The target is a Spo0B domain-containing protein, or possibly one domain of it: MNRRDIYFKMKHDFANQLQLIDTYTQLGEHEKRDRLIQSVVMSFKDEQDFLKLPLNQTIDCYIRYKIEQHKFDFAFEIGTLSSAIGLYDRRVSSIFNDVFADAGHRIEEKGLITISIFETEAAFELLFVLTGRIMDKAIHPAITEMNQNLVEYEYEINKRGV

The starting binder is a nanobody, numbered sequentially along its chain: QVQLVESGGGVVQPGRSLRLSCAASGSTDSIIAMGWYRQAPGKQRELVASIHVLLGKTNYADSVKGRFTISRDNSKNTMYLQMNSLKPEDTAVYYCYARVVELFDSSFLVEYMYWGQGTQVTVSS

Predicted starting complex, target first:
């Protein structure tokens, strides 16, 4: 996908959000409008926290899935992270690709993947929660919880090499 | 929708402990994480601690690591913050929050944050 296609896709998605806000305003649905604005603002801020990380390959992977597939949207929860996470960019990118490919086979209706990244003394912890209508319940090594509406994936990157 | 009610704040001397509670009600099945922010006078609101609902994974601000512990009970409707070795700089209004994934207007999934009304914690001689 070239840069022009990426740009047009992002403009189209933003325009759709603005149109919905305008529609709620015209219909007098002010509570729905205000709740949607709060969600969109939170989503932009959280995504910006992710995009600031020293994870160039991972960010490229994320953008590719965001633009090229339509089975799920993304949300982020980024904890306080040292720049040392950048040493693991290739591994984090591989994890993103593994999770997104697996999640794409499990969801029937449009879902949401919430991506959480935290740091402990010993490790970086990555948690992915796919929310939606789960149709395929096959086992995957990283899945720690699954039901009809949710799949949870967990990965740990040990700072000392494993 | 989710409602959050905090309790357990108060006035204590330095070195003492408090336990904050946050009771969640409503559509609690949609909660994916809960936690605490605090805001001291003249400062920005800061994350204190969070816990992910399914795995119980926790995150803490550096300023409270080793002193504060976040937990949930087995009922999954109440979250706690155990605050030990309290210092004057811990003085703030503490806000419980819940991060949820909801089906908005019966149409699409969004992420949303719900907040409690806050509880005052004051650490002073």
């Amino acid at each position: 996908m070239n840069r022009r296609d990426i740009y047009f896709k992002m403009k189209h998605d933003f325009a759709n959000q603005l149109q919905l806000i305008d529609t709620y305003t015209q219909l007098g649905e002010h509570e729905k409008r205000d709740r949607l604005i709060q969600s969109v603002v939170m989503s932009f801020k959280d995504e910006q926290d992710f995009l600031k990380l020293p994870l160039n390959q991972t960010i490229d992977c994320y953008i590719r899935y965001k633009i090229e597939q339509h089975k799920f949207d993304f949300a982020f929860e980024i904890g306080t992270l040292s720049s040392a996470i950048g040493l693991y960019d290739r591994r984090v990118s591989s994890i993103f690709n593994d999770v997104f490919a697996d999640a794409g086979h499990r969801i029937e209706e449009k879902g949401l993947i919430t991506i959480s990244i935290f740091e402990t003394e010993a490790a970086f912890e990555l948690l992915f929660v796919l929310t939606g209508r789960i149709m395929d319940k096959a086992i995957h090594p990283a899945i720690t919880e699954m039901n009809q509406n949710l799949v949870e994936y967990e990965y740990e990157i040990n700072k000392r090499g494993v | 929708q989710v409602q959050l009610v905090e309790s357990g704040g108060g006035v204590v001397q330095p070195g003492r402990s408090l336990r904050l509670s946050c009771a969640a009600s409503g559509s609690t099945d949609s909660i994916i994480a809960m936690g605490w922010y605090r805001q001291a006078p003249g400062k920005q609101r800061e994350l204190v601690a969070s816990i992910h609902v399914l795995l119980g994974k926790t995150n803490y601000a550096d300023s409270v690591k080793g002193r504060f512990t976040i937990s949930r009970d087995n009922s999954k409707n109440t979250m706690y913050l155990q605050m030990n070795s309290l210092k004057p700089e811990d003085t703030a209004v503490y806000y419980c929050y819940a991060r949820v994934v909801e089906l908005f207007d019966s149409s699409f999934l969004v992420e949303y944050m719900y907040w409690g009304q806050g509880t005052q914690v004051t650490v002073s001689s």

The site spans helices and strands. The nanobody's CDR3 lies against the target's helical residues Leu20, Tyr24, Lys32, Arg35, Leu36, Ser39, Met42 and Asp46, and reaches its strand residues Glu77, Leu112 and Thr131. CDR1 touches target Thr114, while CDR2 faces target Phe118 and Leu127 and an acidic patch of Glu125, Glu145, Glu152 and Glu154. Every structure and binding outcome here is a prediction, with no affinity measurement behind it.

We begin with Leu109Glu, and predicted binding is greatly reduced. In the starting design, this CDR3 leucine rests on the target's Gly111, Leu112 and Thr131; the mutant has no reliable pose. A carboxylate is costly to take out of water, and probably finds little compensation on this largely nonpolar patch.

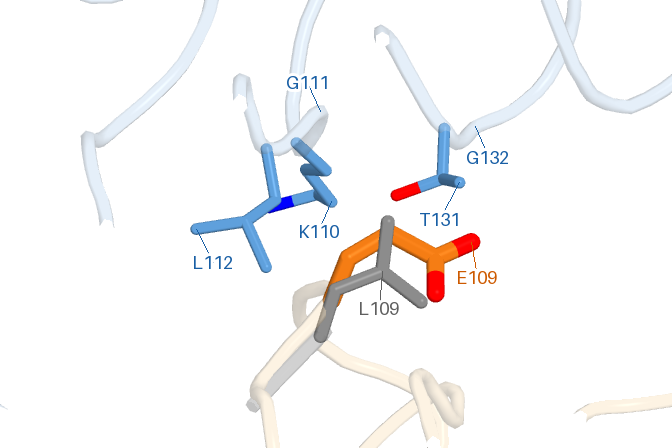
Leu109Glu beside target Gly111, Leu112 and Thr131, with the old side chain gray, the new one orange and target residues blue. In every panel, a dashed line is a polar contact in that particular model; a bond that most other predictions lack is treated as absent in the text.

Leu55Gln + Glu111Lys scores far below the starting design. Binder Leu55 lay against target Thr144 and Glu154. Binder Glu111 made a backbone hydrogen bond to target Ser39 and touched Met42 and Ala75, close to the like charge of Asp46. Lysine might seem a natural partner for that aspartate, but no dependable pose emerges, and we cannot say which replacement is responsible.

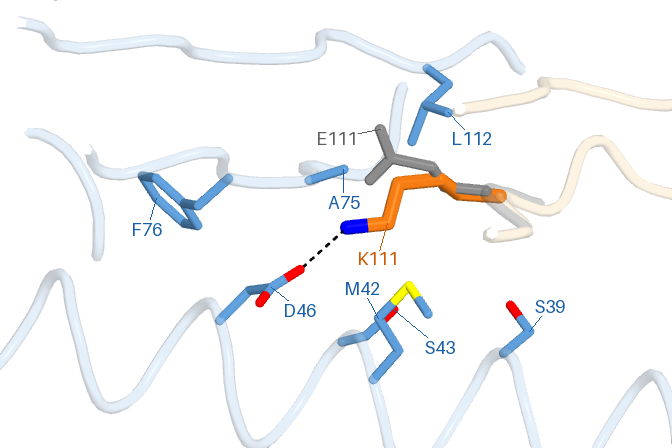
Glu111Lys with target Ser39, Met42, Asp46 and Ala75.

With Glu111Leu alone, predicted binding is essentially unchanged. Leucine removes the like charge near target Asp46 and keeps the contact with Ala75, but gives up those with Ser39 and Met42. Binder Arg99 also loses its salt bridge to target Glu77. Gains and losses may cancel, and we keep the starting design.

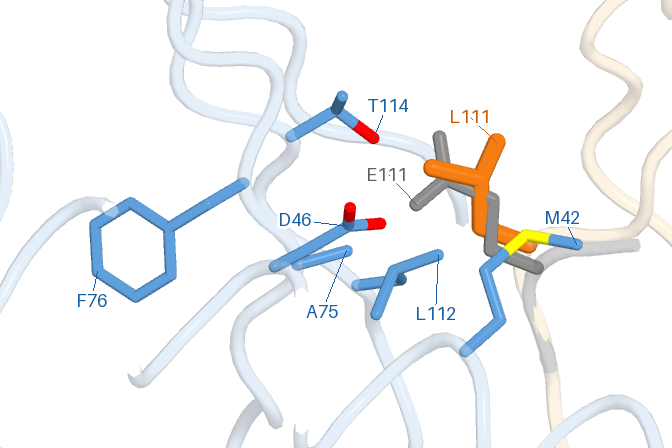
Glu111Leu among target Met42, Asp46, Ala75 and Leu112.

Leu54Gly, in CDR2, is predicted to stabilize the complex and becomes the running best. The leucine pressed against the target's Glu145, Leu150 and Glu152, whereas glycine only grazes the two glutamates. Lost contact does not itself explain a gain, but perhaps a purely hydrophobic side chain was a poor neighbor for those carboxylates.

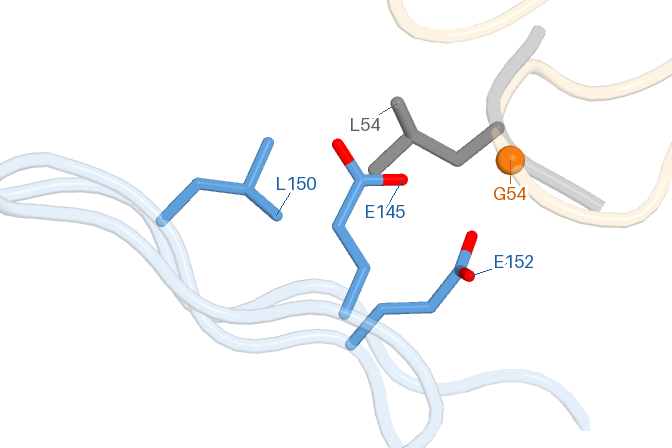
Leu54Gly near target Glu145, Leu150 and Glu152.

On that background, Leu55Arg + Ser107Gly scores below the running best. Arginine keeps the leucine's contact with target Thr144 and adds a salt bridge to Glu154. Binder position 107 has no lasting contact either way, yet its neighbors shift: Phe104 trades target Lys32 and Arg35 for Leu20, and Asp105 stops packing against Lys32. A disturbed CDR3 may outweigh the new ion pair.

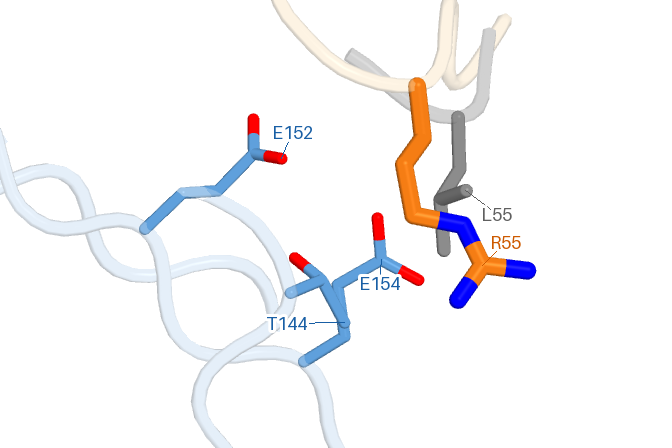
Leu55Arg with target Thr144, Glu152 and Glu154.

Arg99Asn + Val110Leu is strongly disfavored by the calculation, which finds no convincing pose. Binder Arg99 formed salt bridges with target Asp46 and Glu77 and leaned on Met42, while binder Val110 only brushed target Ser39 and Leu112. Short, neutral asparagine cannot replace those ion pairs, making it the likelier cause, though neither replacement is tested alone.

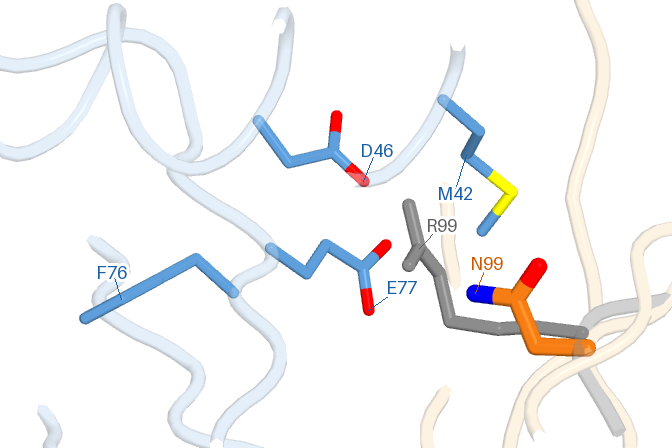
Arg99Asn laid onto the earlier design's pose, with target Met42, Asp46 and Glu77.

For Ala33Ser + Leu55Arg, predicted binding is greatly improved, and the pair is carried forward. In CDR1, alanine scarcely reached target Glu77; serine's hydroxyl can now hydrogen-bond to it. Arg55 again pairs with target Glu154, and extends its packing from Thr144 to Leu127, Glu152 and Glu154. Binder Ile32 moves from target Thr114 to Val129, and binder Lys57 settles against target Phe118 and Leu127. Since the same arginine appeared in a disfavored mutant, Ser33 is an attractive explanation, but it is not isolated.

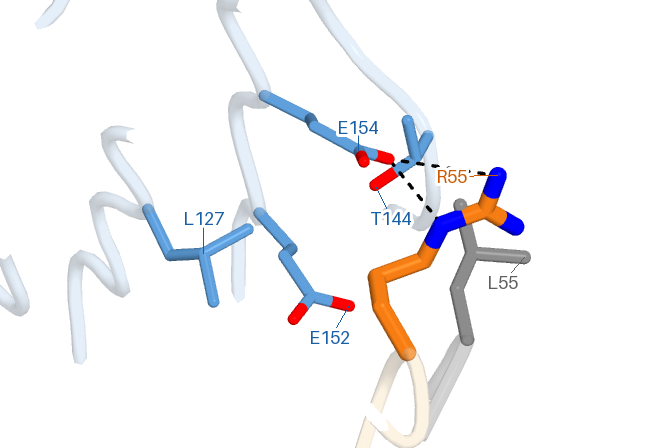
Leu55Arg against target Leu127, Thr144, Glu152 and Glu154.

Gly54Lys + Val110His is predicted to destabilize the complex. Both residues gain contacts where there was almost nothing: lysine forms a salt bridge with target Glu145 and touches Glu152, and histidine hydrogen-bonds to target Ser39. Meanwhile the binder loses packing of Ile32 on target Val129, Arg55 on target Glu154, and Phe108 on target Leu36. The new polar contacts may come at the expense of the wider fit.

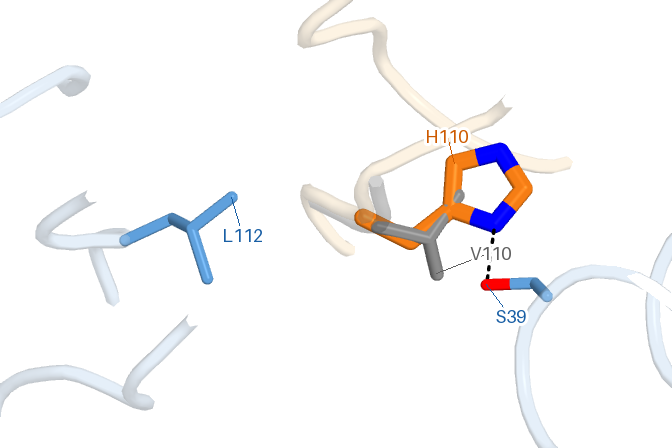
Val110His beside target Ser39 and Leu112.

Glu102Ile + Met113Ile also reduces predicted binding. Binder Glu102 had a salt bridge to target Arg35, and isoleucine finds no stable partner. At binder position 113, isoleucine keeps methionine's backbone hydrogen bond to target Gln38 and its contact with Met42, although binder Arg99 and Glu111 both slip off that target methionine. The missing ion pair is a plausible cause.

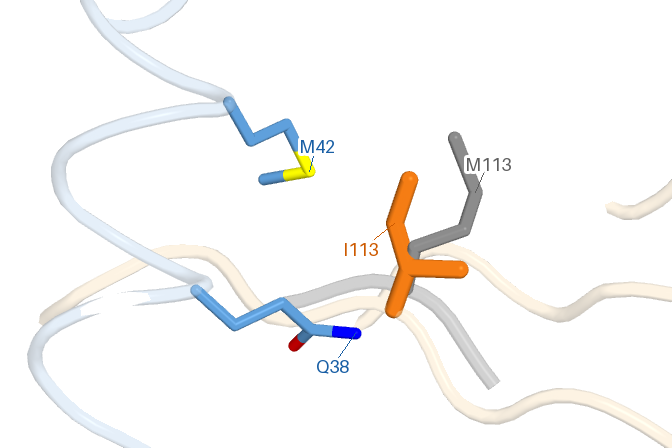
Met113Ile with target Gln38 and Met42.

Arg55Ala + Glu111Leu scores above the running best and takes its place. Alanine gives up the salt bridge to target Glu154 but still touches it and Leu127, and its backbone now hydrogen-bonds to Glu152, perhaps because a small residue lets the loop approach more closely. Binder Leu111 sheds the like charge near target Asp46 while this time keeping the contacts with Ser39, Met42 and Ala75. Binder Ile32 regains target Thr114, though binder Lys57 loses target Phe118 and Glu154. Glu111Leu made no difference on the starting design, so the gain may come from alanine or from the new context.

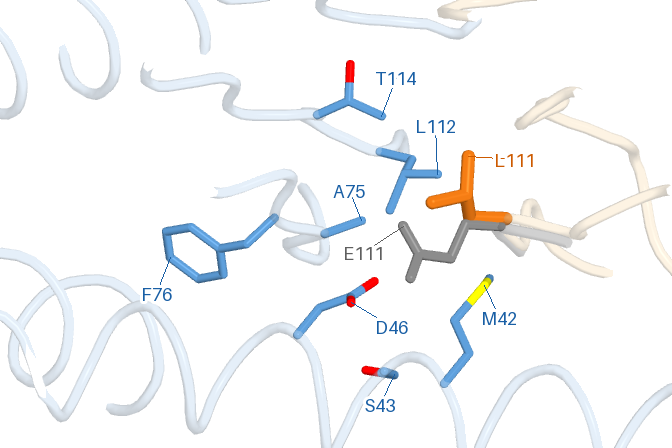
Glu111Leu with target Met42, Asp46, Ala75 and Leu112.

The calculation strongly disfavors Gly54Glu + Lys57Tyr. Where glycine made little contact, glutamate places a negative charge beside the target's Glu145 and Glu152. Tyrosine spreads over target Phe118, Glu125, Leu127 and Glu154 and hydrogen-bonds to both glutamates, but sacrifices lysine's salt bridge to Glu125. Binder Ala55 also loses its hold on target Glu152 and Glu154. Both replacements make CDR2 more negative, which probably suits this acidic patch poorly.

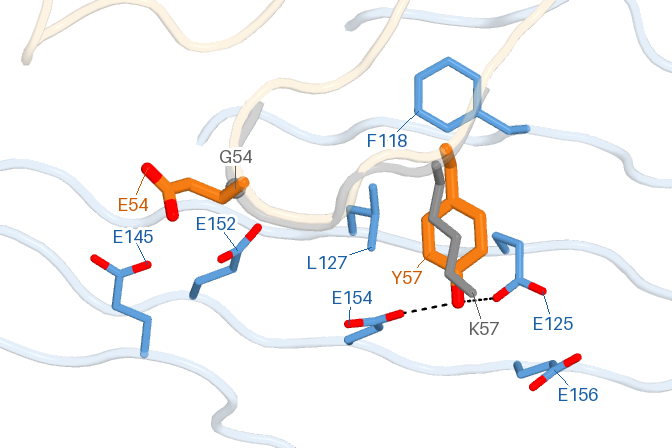
Gly54Glu + Lys57Tyr facing target Phe118, Glu125, Leu127, Glu145, Glu152 and Glu154.

Gly54Arg scores level with the running best, so glycine stays. Arginine lies along target Glu145, Leu150 and Glu152 and forms a salt bridge with Glu145, but binder Ala55 loses its backbone hydrogen bond to target Glu152. There is evidently room for a long side chain when it is positively charged, with no net benefit predicted.

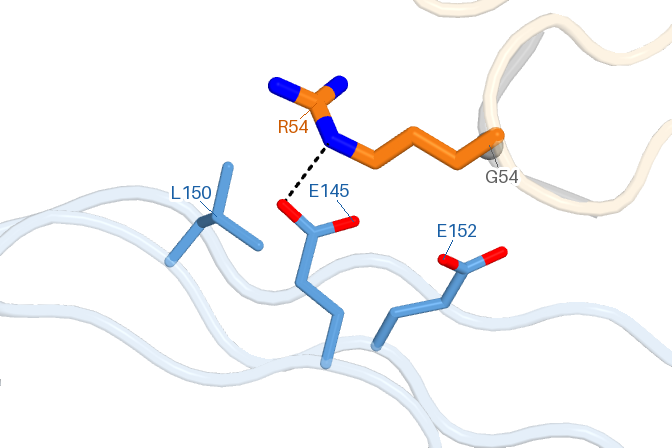
Gly54Arg with target Glu145, Leu150 and Glu152.

Lys57Tyr + Asp105Glu is predicted to destabilize the complex severely. Tyrosine again exchanges the salt bridge to target Glu125 for broader packing and hydrogen bonds, and binder Ala55 again comes away from target Glu152 and Glu154. At binder position 105, the longer glutamate keeps the salt bridge to target Lys32 but misses aspartate's hydrogen bond to Tyr24. Binder Phe108 also leaves target Leu36. Tyr57 recurs in mutants that fare badly, which makes it a suspect, though always with a companion.

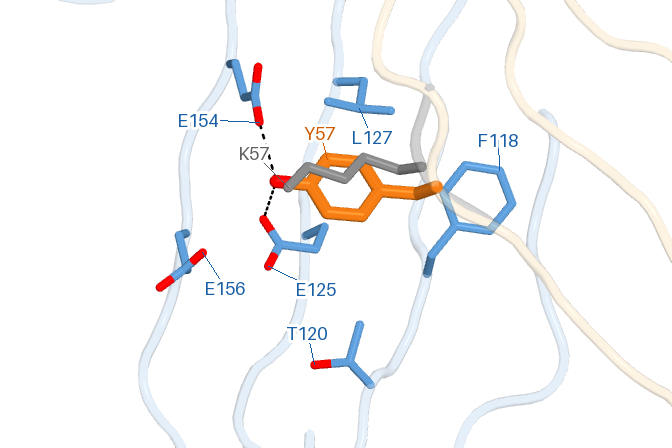
Lys57Tyr among target Phe118, Glu125, Leu127 and Glu154.

Ala55Ser + Met113Ile leaves predicted binding about the same and is not adopted. Serine keeps alanine's contacts with target Leu127 and Glu154, and isoleucine stays on target Met42. Their backbone hydrogen bonds, to target Glu152 and Gln38 respectively, disappear, while binder His52 gains contact with target Phe118. Those bonds therefore seem dispensable here, and the tolerance of Ile113 points toward Glu102Ile as the earlier liability.

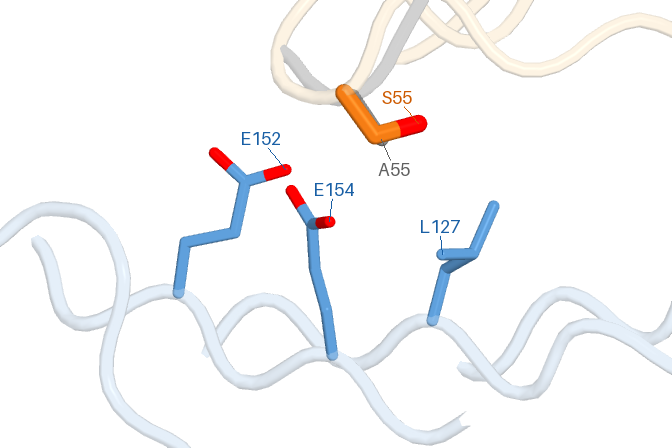
Ala55Ser beside target Leu127, Glu152 and Glu154.

With Ala55Phe + Asp105Tyr, predicted binding is reduced. Phenylalanine covers more than alanine did, adding target Thr144 and Tyr153, but lacks the backbone hydrogen bond to Glu152. Tyrosine still touches target Lys32, yet loses both the salt bridge to it and the hydrogen bond to Tyr24. Binder Leu111 also loses its bond to target Ser39. Extra aromatic surface apparently does not repay these polar losses.

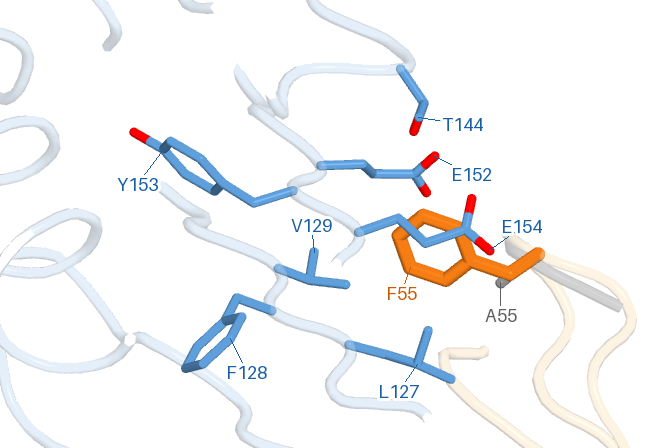
Ala55Phe against target Leu127, Thr144, Glu152, Tyr153 and Glu154.

The best design overall carries Ala33Ser + Leu54Gly + Leu55Ala + Glu111Leu. It has a confidently modelled interface, and its predicted binding is greatly improved over the start: QVQLVESGGGVVQPGRSLRLSCAASGSTDSIISMGWYRQAPGKQRELVASIHVGAGKTNYADSVKGRFTISRDNSKNTMYLQMNSLKPEDTAVYYCYARVVELFDSSFLVLYMYWGQGTQVTVSS

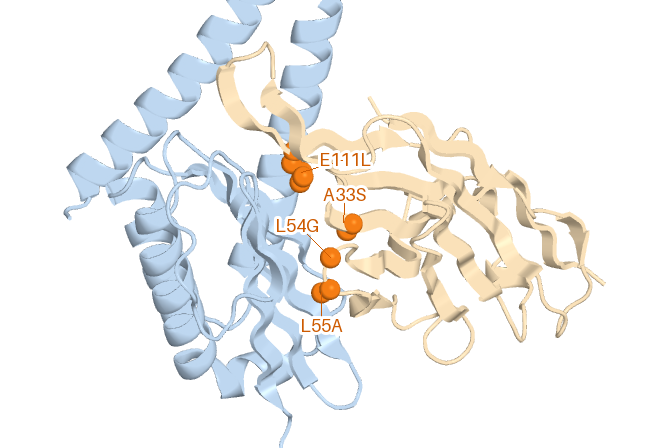
The whole final complex, with the target pale blue, the binder pale orange and side chains that differ from the start as orange spheres.

So what does this target want? In CDR3, the predictions favor hydrophobic packing bordered by matched charges. Binder Leu109 and Val101 cover target Leu112 and Thr131, binder Phe104 and Phe108 meet target Leu36 and its neighbors, and binder Leu111 and Met113 rest on target Met42. Of these, position 109 gives the clearest warning against an acidic replacement. Around them, the favored designs keep binder Arg99 for target Asp46 and Glu77, binder Glu102 for target Arg35, and binder Asp105 for target Lys32 and Tyr24.

On the strands, the predictions favor a small hydrogen-bond donor at binder position 33 for target Glu77, and lysine at 57 for target Glu125. Binder position 54 does well with glycine or arginine, and 55 with alanine or serine. They disfavor mutants that make CDR2 more negative or trade established salt bridges for aromatic bulk. Much of this evidence comes from paired replacements, but it repeatedly suggests that a new contact is worth having only if the surrounding interface stays in place.